The starting design was a nanobody that sat on gluconokinase, the bacterial enzyme that phosphorylates gluconate, and its grip was spread over CDR1, CDR2, a long CDR3 and part of the framework. Nobody has measured binding here: every structure and every effect described below was computed by a structure prediction model.

The target sequence, from an alphaproteobacterium: MDAIVVMGVAGCGKTSVGEELARRLGWQFLEGDGFHPPENIAKMSAGIPLQDEDRWGWLDTIAAHIVLAKEAKAPVVVSCSG
The starting nanobody, numbered sequentially along the chain: QVQLQESGGGLVQAGSSLRLACAATGSSISYYNLGWYRQAPGKQRGMVAIIGSGGKTIYADSVKGRFTISRDNAKNTVYLQMNSLKPEDTATYYCHALDLRPDYDTGYLYQYWGQGTQVTVSS

A model of the two together, with the target as the first chain:
């Protein structure tokens, strides 16, 4: 297992939990919401869910970065709003 | 900290080619995962291509065989060669960098975005 995904609604503390988990494991921490444009972050923070088609593109990005981390043998904790 | 500046966008006819460049300043890109993302009006920003620090490439299905991402660490620049362009490729294209040198205390990987360059493909 070279990746752990920590998911939750925006504002639930998933970034703090993910960072602490990464620190305890000695792993990298990737903020998955950093791939969203600011308007999507605002919607999620206000509790407005993204539609499924929006999520699939973003998940493709997350998966691609996990693949790169696996190839580099650099395990990662990823936080995602879900 | 790195700053990213895209260039090479424009208006082209379907079937044409275009090469985007993303020049980085403030830090060497040798330790970064680099990528190109695009966003059309009314759509979400989506991955086009990424290239790892070790050179591995990953492409969105919609561009495989037509687009090629490359990096030149000596010029501190990442490129996107776009061949056989289609109207569906019309979008703002953004450069993205993920610094693989984690924050010592937290493991956090910093991310950076460029301002974007417009590509418009007319039929």
């Amino acid at each position: 297992m070279d990746a752990i995904v920590v998911m939750g609604v925006a504002g639930c503390g998933k970034t703090s939990v993910g960072e602490e988990l990464a620190r305890r494991l000695g792993w990298q921490f990737l903020e998955g919401d950093g791939f969203h444009p600011p308007e999507n972050i605002a919607k999620m923070s206000a509790g407005i869910p993204l539609q499924d088609e929006d999520r699939w593109g973003w998940l493709d990005t997350i998966a691609a970065h996990i693949v790169l981390a696996k190839e580099a043998k650099a395990p990662v904790v990823v936080s995602c709003s879900g | 900290q790195v700053q990213l500046q895209e260039s090479g966008g424009g208006l082209v006819q379907a079937g044409s080619s275009l090469r985007l460049a993303c020049a980085a300043t403030g830090s060497s890109i040798s330790y970064y995962n680099l990528g190109w993302y695009r966003q059309a009006p009314g759509k979400q920003r989506g991955m086009v291509a990424i290239i790892g620090s070790g050179g591995k490439t990953i492409y969105a299905d919609s561009v495989k065989g037509r687009f090629t991402i490359s990096r030149d660490n000596a010029k501190n620049t990442v490129y996107l060669q776009m061949n056989s362009l289609k109207p569906e490729d019309t979008a703002t294209y953004y450069c993205h960098a993920l610094d693989l040198r984690p924050d010592y205390d937290t493991g956090y990987l910093y991310q950076y975005w460029g301002q974007g360059t417009q590509v418009t493909v007319s039929s």

In the starting model, the nanobody covered a target helix and the neighboring strand. On the helix side, binder residues Ile50 and Ile58 in CDR2 packed against target Ala64 and Leu68, with Ile50 also meeting His65 and Ile58 also meeting Val67. Binder Lys56 lay on Leu68 and Glu71, and Asn33 in CDR1 touched Leu68. On the strand side, CDR3 residues Gly107 and Leu109 formed backbone hydrogen bonds with target Phe29, while the side chain of Gln111 bonded to the backbone of Glu31. Framework residues Tyr37, Gln44, Arg45, Met47 and Trp113 filled in around the edge.

The first variant combined G54Q in CDR2 with Y104D and T106A in CDR3. Together they were predicted to leave the binder's hold on the target tighter than in the starting design, so all three were carried forward. Gly54 had made no steady contact, and Gln54 only brushed target Glu71 and Ala72. Position 104 faced no steady partner before or after. Thr106 had grazed Glu19, Ala22, Arg23 and Phe29; Ala106 grazed Arg23 and Trp27. These faint contacts do not explain the gain, and the three substitutions cannot be separated.

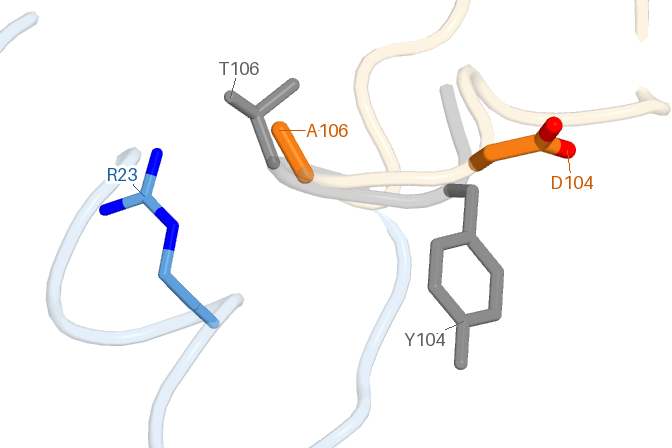
Variant G54Q + Y104D + T106A, close-up of T106A and Y104D near target Arg23, with old side chains in gray, new ones in orange and the target in blue. In every panel, a dashed line is a polar contact in that particular model; the text goes by what most predictions agree on, which may be fewer bonds.

The next variant was Q111R, near the end of CDR3. With the running best as the baseline, it was predicted to lower affinity for the target, and Gln111 was kept. Gln111 had packed on target Leu30, Gly34 and Phe35 while its side chain bonded to the backbone of Glu31. Arg111 kept that bond and added one to the backbone of Gly34, but lost Leu30. A longer, charged side chain probably suited this partly greasy spot less well, even with the extra hydrogen bond.

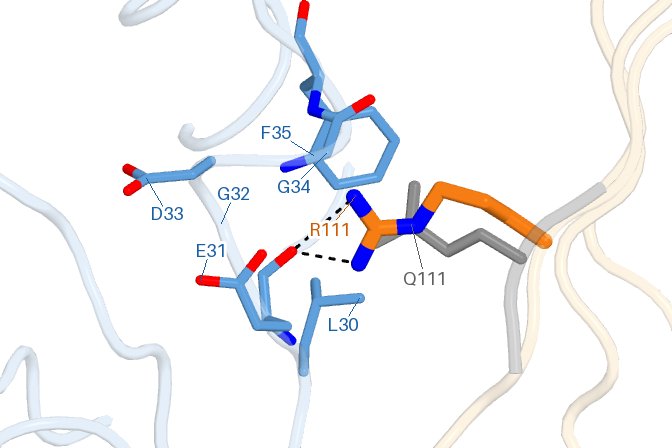
Q111R beside target residues Leu30 to Phe35.

A106V + L109P came next, both in CDR3. Modelled binding strength for this variant seemed far lower than for the running best, and neither substitution was kept. Val106 lost the light touches Ala106 had made on target Arg23 and Trp27. Leu109 had packed on Gln28 and Phe29 and shared a backbone hydrogen bond with Phe29; Pro109 packed on Leu30 instead, and the bond was gone. Proline has no backbone N–H, so it is a likely suspect, though the pair was never split.

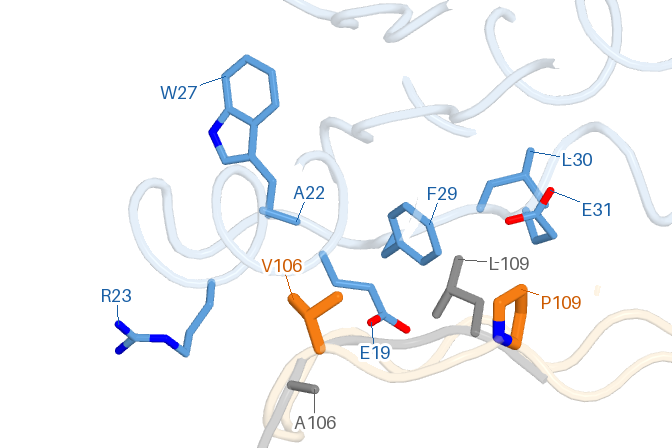
L109P and A106V, with target residues including Arg23, Trp27, Phe29 and Leu30.

N33I + L109A paired a CDR1 substitution with another at position 109. The predicted affinity class was improved over the running best, and both changes were carried forward. Asn33 had packed only on target Leu68, whereas Ile33 packed on His65 and Leu68. Ala109 gave up the leucine's packing on Gln28 and Phe29, but it kept the backbone bond with Phe29 and rested on Leu30. One plausible reason for the gain is that a greasy side chain suits Leu68 better than a polar one; how much each substitution contributed is unknown.

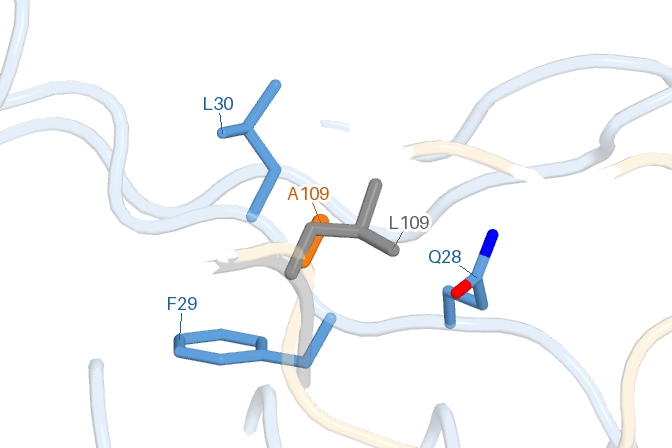
L109A against target Gln28, Phe29 and Leu30.

The following variant joined G52S in CDR2 to L100Q and P102R in CDR3. Computed scoring against the target placed it far below the running best, and it was dropped. Ser52 packed on target Leu68, which Gly52 had merely grazed. Leu100 had been packed among Gln28, Ala69, Ala74 and Val76; Gln100 held only Gln28, through packing and hydrogen bonds from both its backbone and its side chain. Arg102 lost the slight contacts Pro102 had made with Ala72, Lys73 and Ala74. Putting a polar group in a mostly greasy pocket is the likeliest cost, but three changes were made at once.

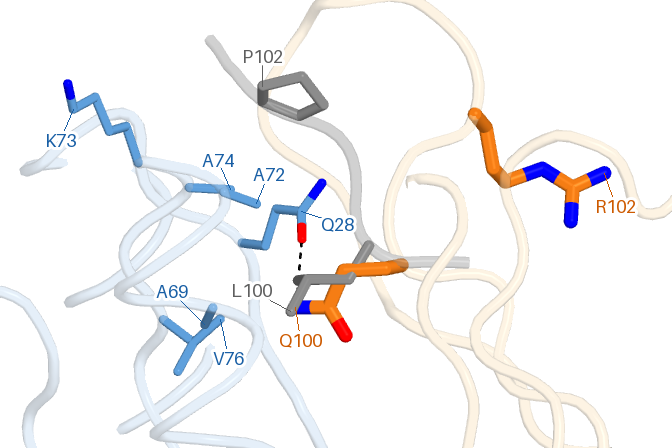
L100Q and P102R, with target Gln28, Ala69, Ala72, Lys73, Ala74 and Val76.

I58V + L100I + Y108W altered three contact residues while keeping each one hydrophobic or aromatic. The model left the binder's hold on the target about as it was, and the running best stayed in place. Val58 kept target Ala64 but not Val67 or Leu68, and Ile100 kept only Val76. Trp108, by contrast, added Thr15, Glu19 and Glu31 to the Phe29 contact Tyr108 already had, including a hydrogen bond to Glu19. The tryptophan's gains may have offset the smaller losses, though this variant alone cannot show it.

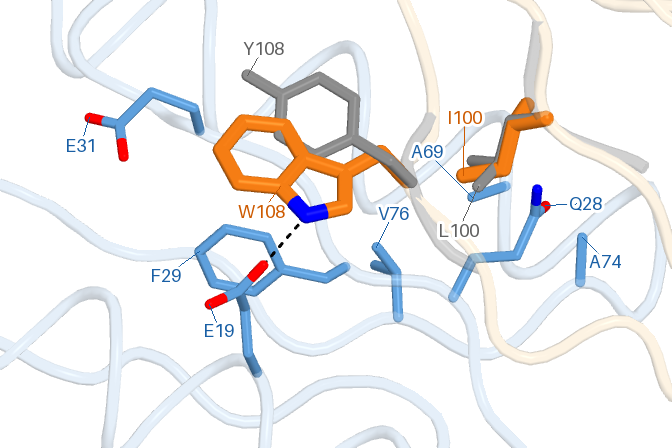
Y108W and L100I, with target residues including Glu19, Phe29, Ala69 and Val76.

K56Y + L100T changed one residue in CDR2 and one in CDR3. With the running best as the baseline, the pair was predicted to lower affinity for the target by a wide margin, and it was not kept. Lys56 had packed on target Val67, Leu68 and Glu71, and Leu100 had filled its greasy pocket. The model could not place this variant reliably, so its new contacts cannot be read. Threonine is smaller and more polar than leucine, and tyrosine lacks lysine's charge; either could have contributed.

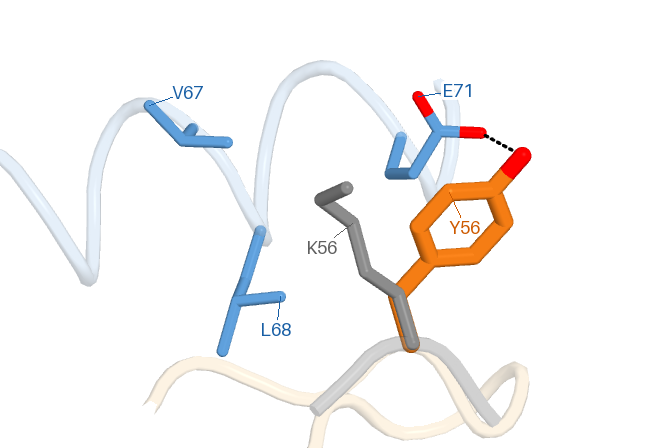
K56Y near target Val67, Leu68 and Glu71.

S53G was a single substitution in CDR2. Predicted binding strength seemed higher than for the running best, and Gly53 was carried forward. Ser53 had only skimmed target Ala72, and Gly53 touched nothing steadily. The changes appeared elsewhere: binder Arg45 packed on Pro37, Met47 packed on Ala64, and Arg101 formed a hydrogen bond to Gln28. The substitution itself adds no contact, so its benefit is at most indirect, and the contacts do not show how it arose.

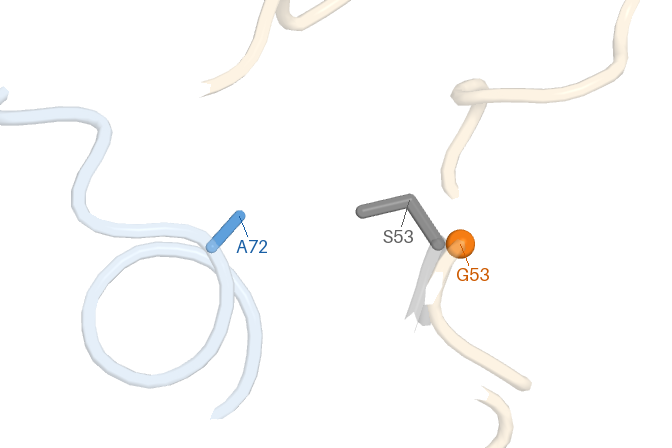
S53G beside target Ala72.

Y108Q tested the aromatic position in CDR3 on its own. Its predicted affinity class was compromised relative to the running best, and Tyr108 stayed. Tyr108 had packed on target Phe29; Gln108 gave that up for a hydrogen bond to Glu19. A backbone bond between binder Asp103 and target Ala72 also disappeared. The probable lesson is that one polar contact did not repay the loss of an aromatic ring beside a phenylalanine.

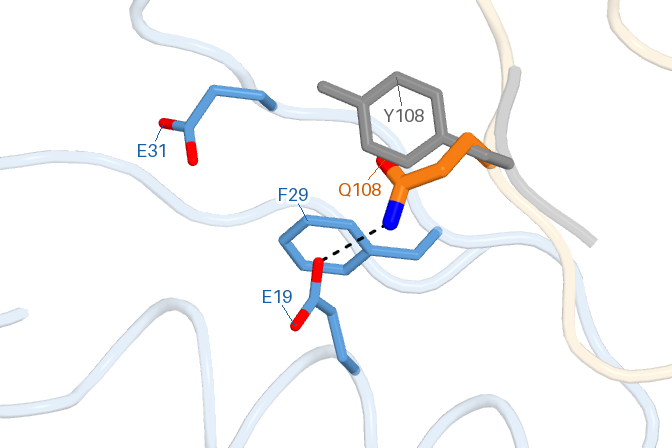
Y108Q with target Glu19, Phe29 and Glu31.

I58Y + L100E changed two hydrophobic contact residues, one in CDR2 and one in CDR3. Modelled scoring against the target placed the variant far below the running best, and both original residues were retained. Ile58 had packed on target Ala64, Val67 and Leu68, and Leu100 on Gln28, Ala69, Ala74 and Val76. No dependable placement emerged for the variant, so there are no new contacts to compare. A negative charge among alanines and a valine is a reasonable suspect, but the bulkier Tyr58 may have contributed too.

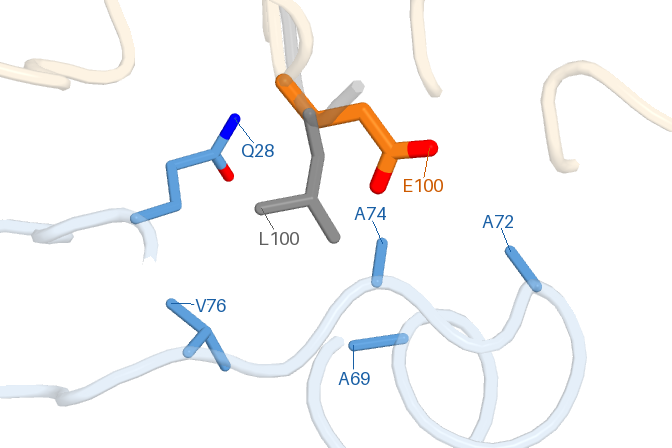
L100E with target Gln28, Ala69, Ala72, Ala74 and Val76.

P102I tested a CDR3 proline alone. The computed hold on the target was looser than in the running best, so Pro102 remained. Both side chains packed on target Ala72, so the direct contact hardly changed. Next door, however, binder Arg101 lost its hydrogen bond and packing with Gln28, and Asp103 lost its backbone bond with Ala72. Perhaps the rigid proline helped hold its neighbors in place.

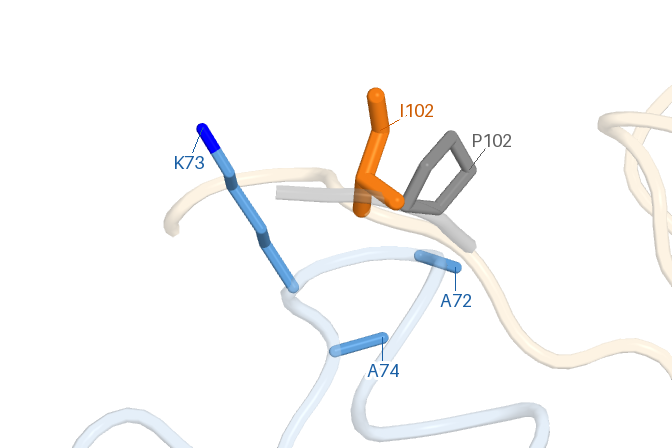
P102I near target Ala72, Lys73 and Ala74.

G53S + P102Y restored serine at position 53 and placed an aromatic residue at 102. With the running best as the baseline, it was predicted to lower affinity for the target, and it was set aside. Ser53 again grazed target Ala72, while Tyr102 made only light touches on Ala72, Lys73 and Ala74. Binder Arg101 lost Gln28 once more, and Met47 lost Ala64. The larger ring bought no firm contact, though the return of Ser53 may share the blame.

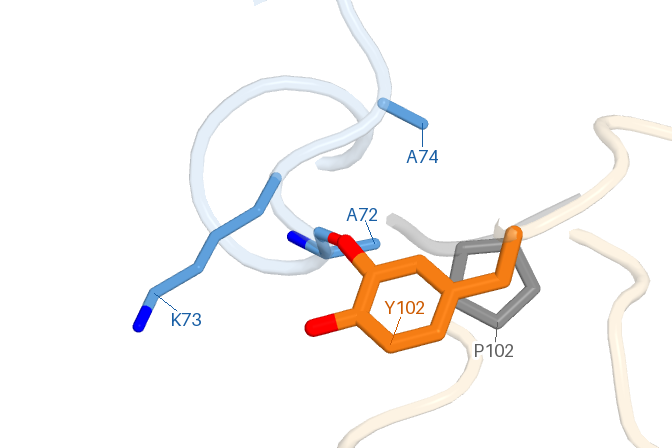
P102Y near target Ala72, Lys73 and Ala74.

I50Q placed a polar side chain at the center of the CDR2 contact. Expected binding strength was lower than for the running best, and Ile50 was kept. Ile50 had packed on target Ala64, His65 and Leu68; Gln50 replaced all of that with a hydrogen bond to His65. Binder Met47 also lost Ala64. The new bond probably did not make up for the lost hydrophobic packing.

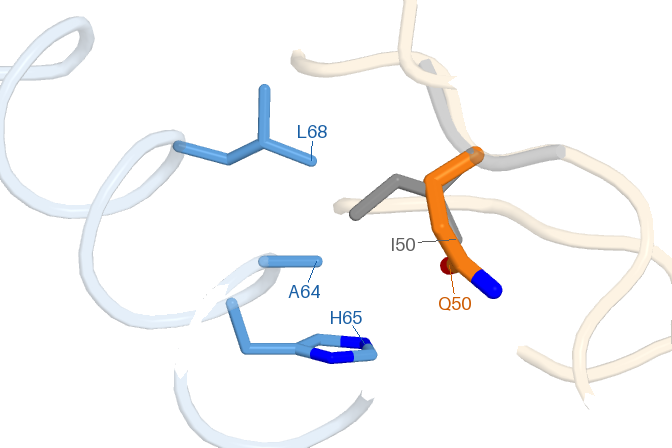
I50Q with target Ala64, His65 and Leu68.

I58E + G107T + Q111I changed one CDR2 residue and two in CDR3. The predicted affinity class was severely compromised, and none of the three was kept. Ile58 had packed on target Ala64, Val67 and Leu68, Gly107 had paired its backbone with Phe29, and Gln111 had bonded to the backbone of Glu31. The model gave no trustworthy arrangement for the variant. A charge at position 58 and the loss of the polar group at 111 both look unfavorable, but their shares cannot be told apart.

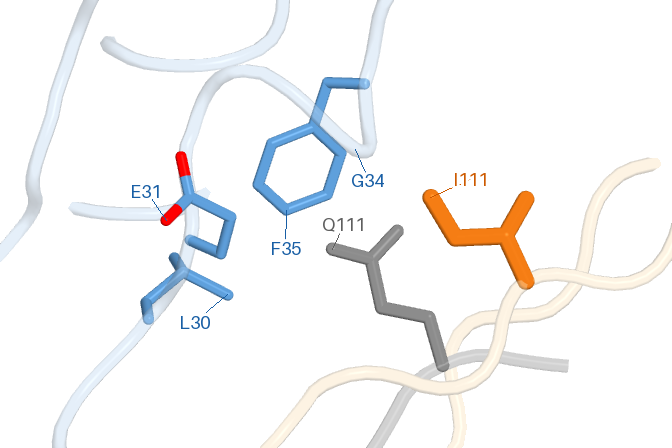
Q111I with target Leu30, Glu31, Gly34 and Phe35.

P102A returned to the CDR3 proline with a smaller replacement. Predicted scoring against the target placed it below the running best, and Pro102 stayed. Ala102 only grazed target Ala72, Lys73 and Ala74, and binder Arg101 again lost its contacts with Gln28. Binder Leu98 gained packing on His65, and Ala106 on Arg23. The smaller side chain offered less surface for Ala72, which may be part of the cost.

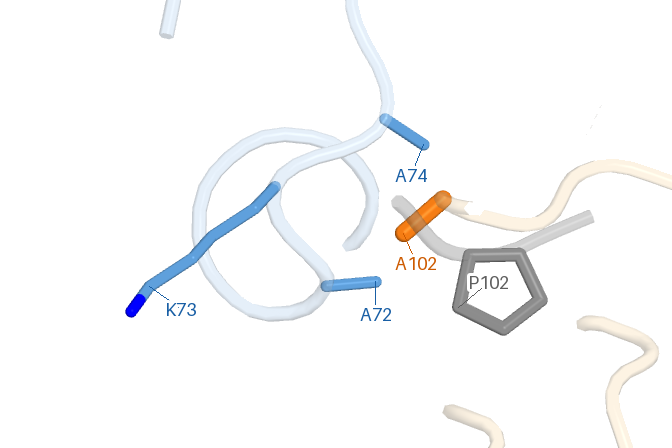
P102A near target Ala72, Lys73 and Ala74.

I33T + D105R combined a CDR1 substitution with a charge reversal in CDR3. The model left the binder's hold on the target looser than in the running best, and neither change was carried forward. Ile33 had packed on target His65 and Leu68, which Thr33 only grazed. Position 105 skimmed Gly26, Trp27 and Gln28 with either residue. The weakened greasy contact at 33 is the clearer explanation, although the charge reversal cannot be excluded.

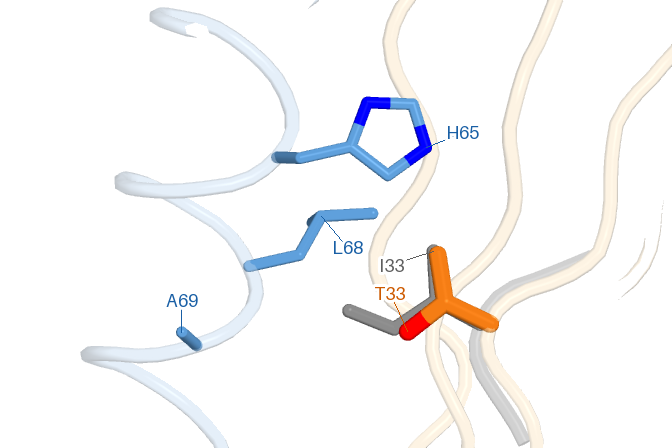
I33T with target His65, Leu68 and Ala69.

I58L swapped one greasy CDR2 side chain for another of the same size. With the running best as the baseline, it was predicted to keep affinity for the target about level, so Ile58 was retained. Both residues packed on target Ala64, Val67 and Leu68, which fits the unchanged result.

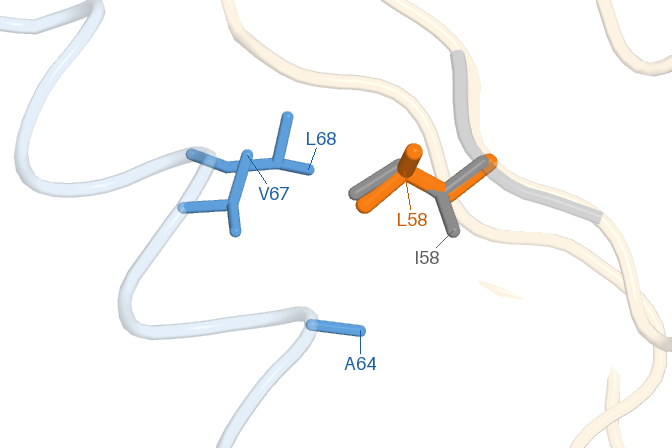
I58L with target Ala64, Val67 and Leu68.

The overall best was therefore the variant that added S53G to the earlier gains. It carried N33I, S53G, G54Q, Y104D, T106A and L109A, and was predicted to bind far better than the starting design. Its sequence: QVQLQESGGGLVQAGSSLRLACAATGSSISYYILGWYRQAPGKQRGMVAIIGGQGKTIYADSVKGRFTISRDNAKNTVYLQMNSLKPEDTATYYCHALDLRPDDDAGYAYQYWGQGTQVTVSS

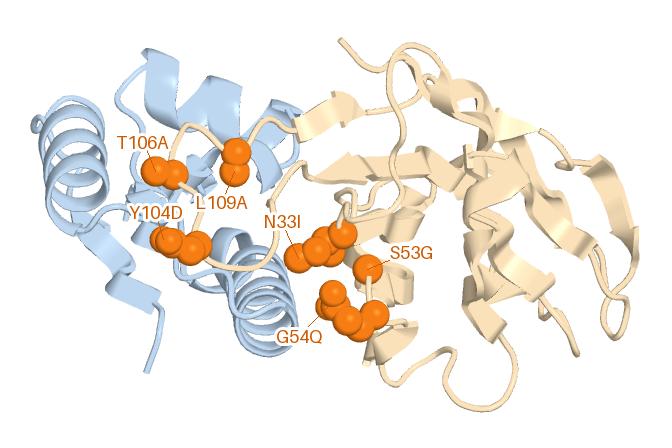
The whole final complex, with the target in pale blue, the binder in pale orange and the side chains that differ from the start as orange spheres.

Taken together, the predictions favor a binder that meets this target with two kinds of surface. Against the helix around Ala64, His65 and Leu68, they favor greasy side chains at binder positions 50 and 58, and probably at 33. Isoleucine and leucine served equally well at 58, while glutamine at 50 was costly. At position 100, isoleucine appeared in a variant that held level, whereas glutamine, threonine and glutamate each appeared in one that fell far behind. That points to a hydrophobic residue for the pocket near Ala69 and Val76, though never in isolation.

Along the strand, the predictions favor keeping the backbone bonds with Phe29, an aromatic residue at 108 and glutamine at 111. Alanine was tolerated at 109, while proline there is best avoided. Pro102 also deserves protection, since no replacement tried there, alone or in combination, matched the running best. The main things to avoid are polar or charged groups where the target offers greasy surface, and trading broad packing for a single hydrogen bond. The gains at 53, 54, 104 and 106 are worth keeping, but the contacts do not explain them, so they make poor general rules.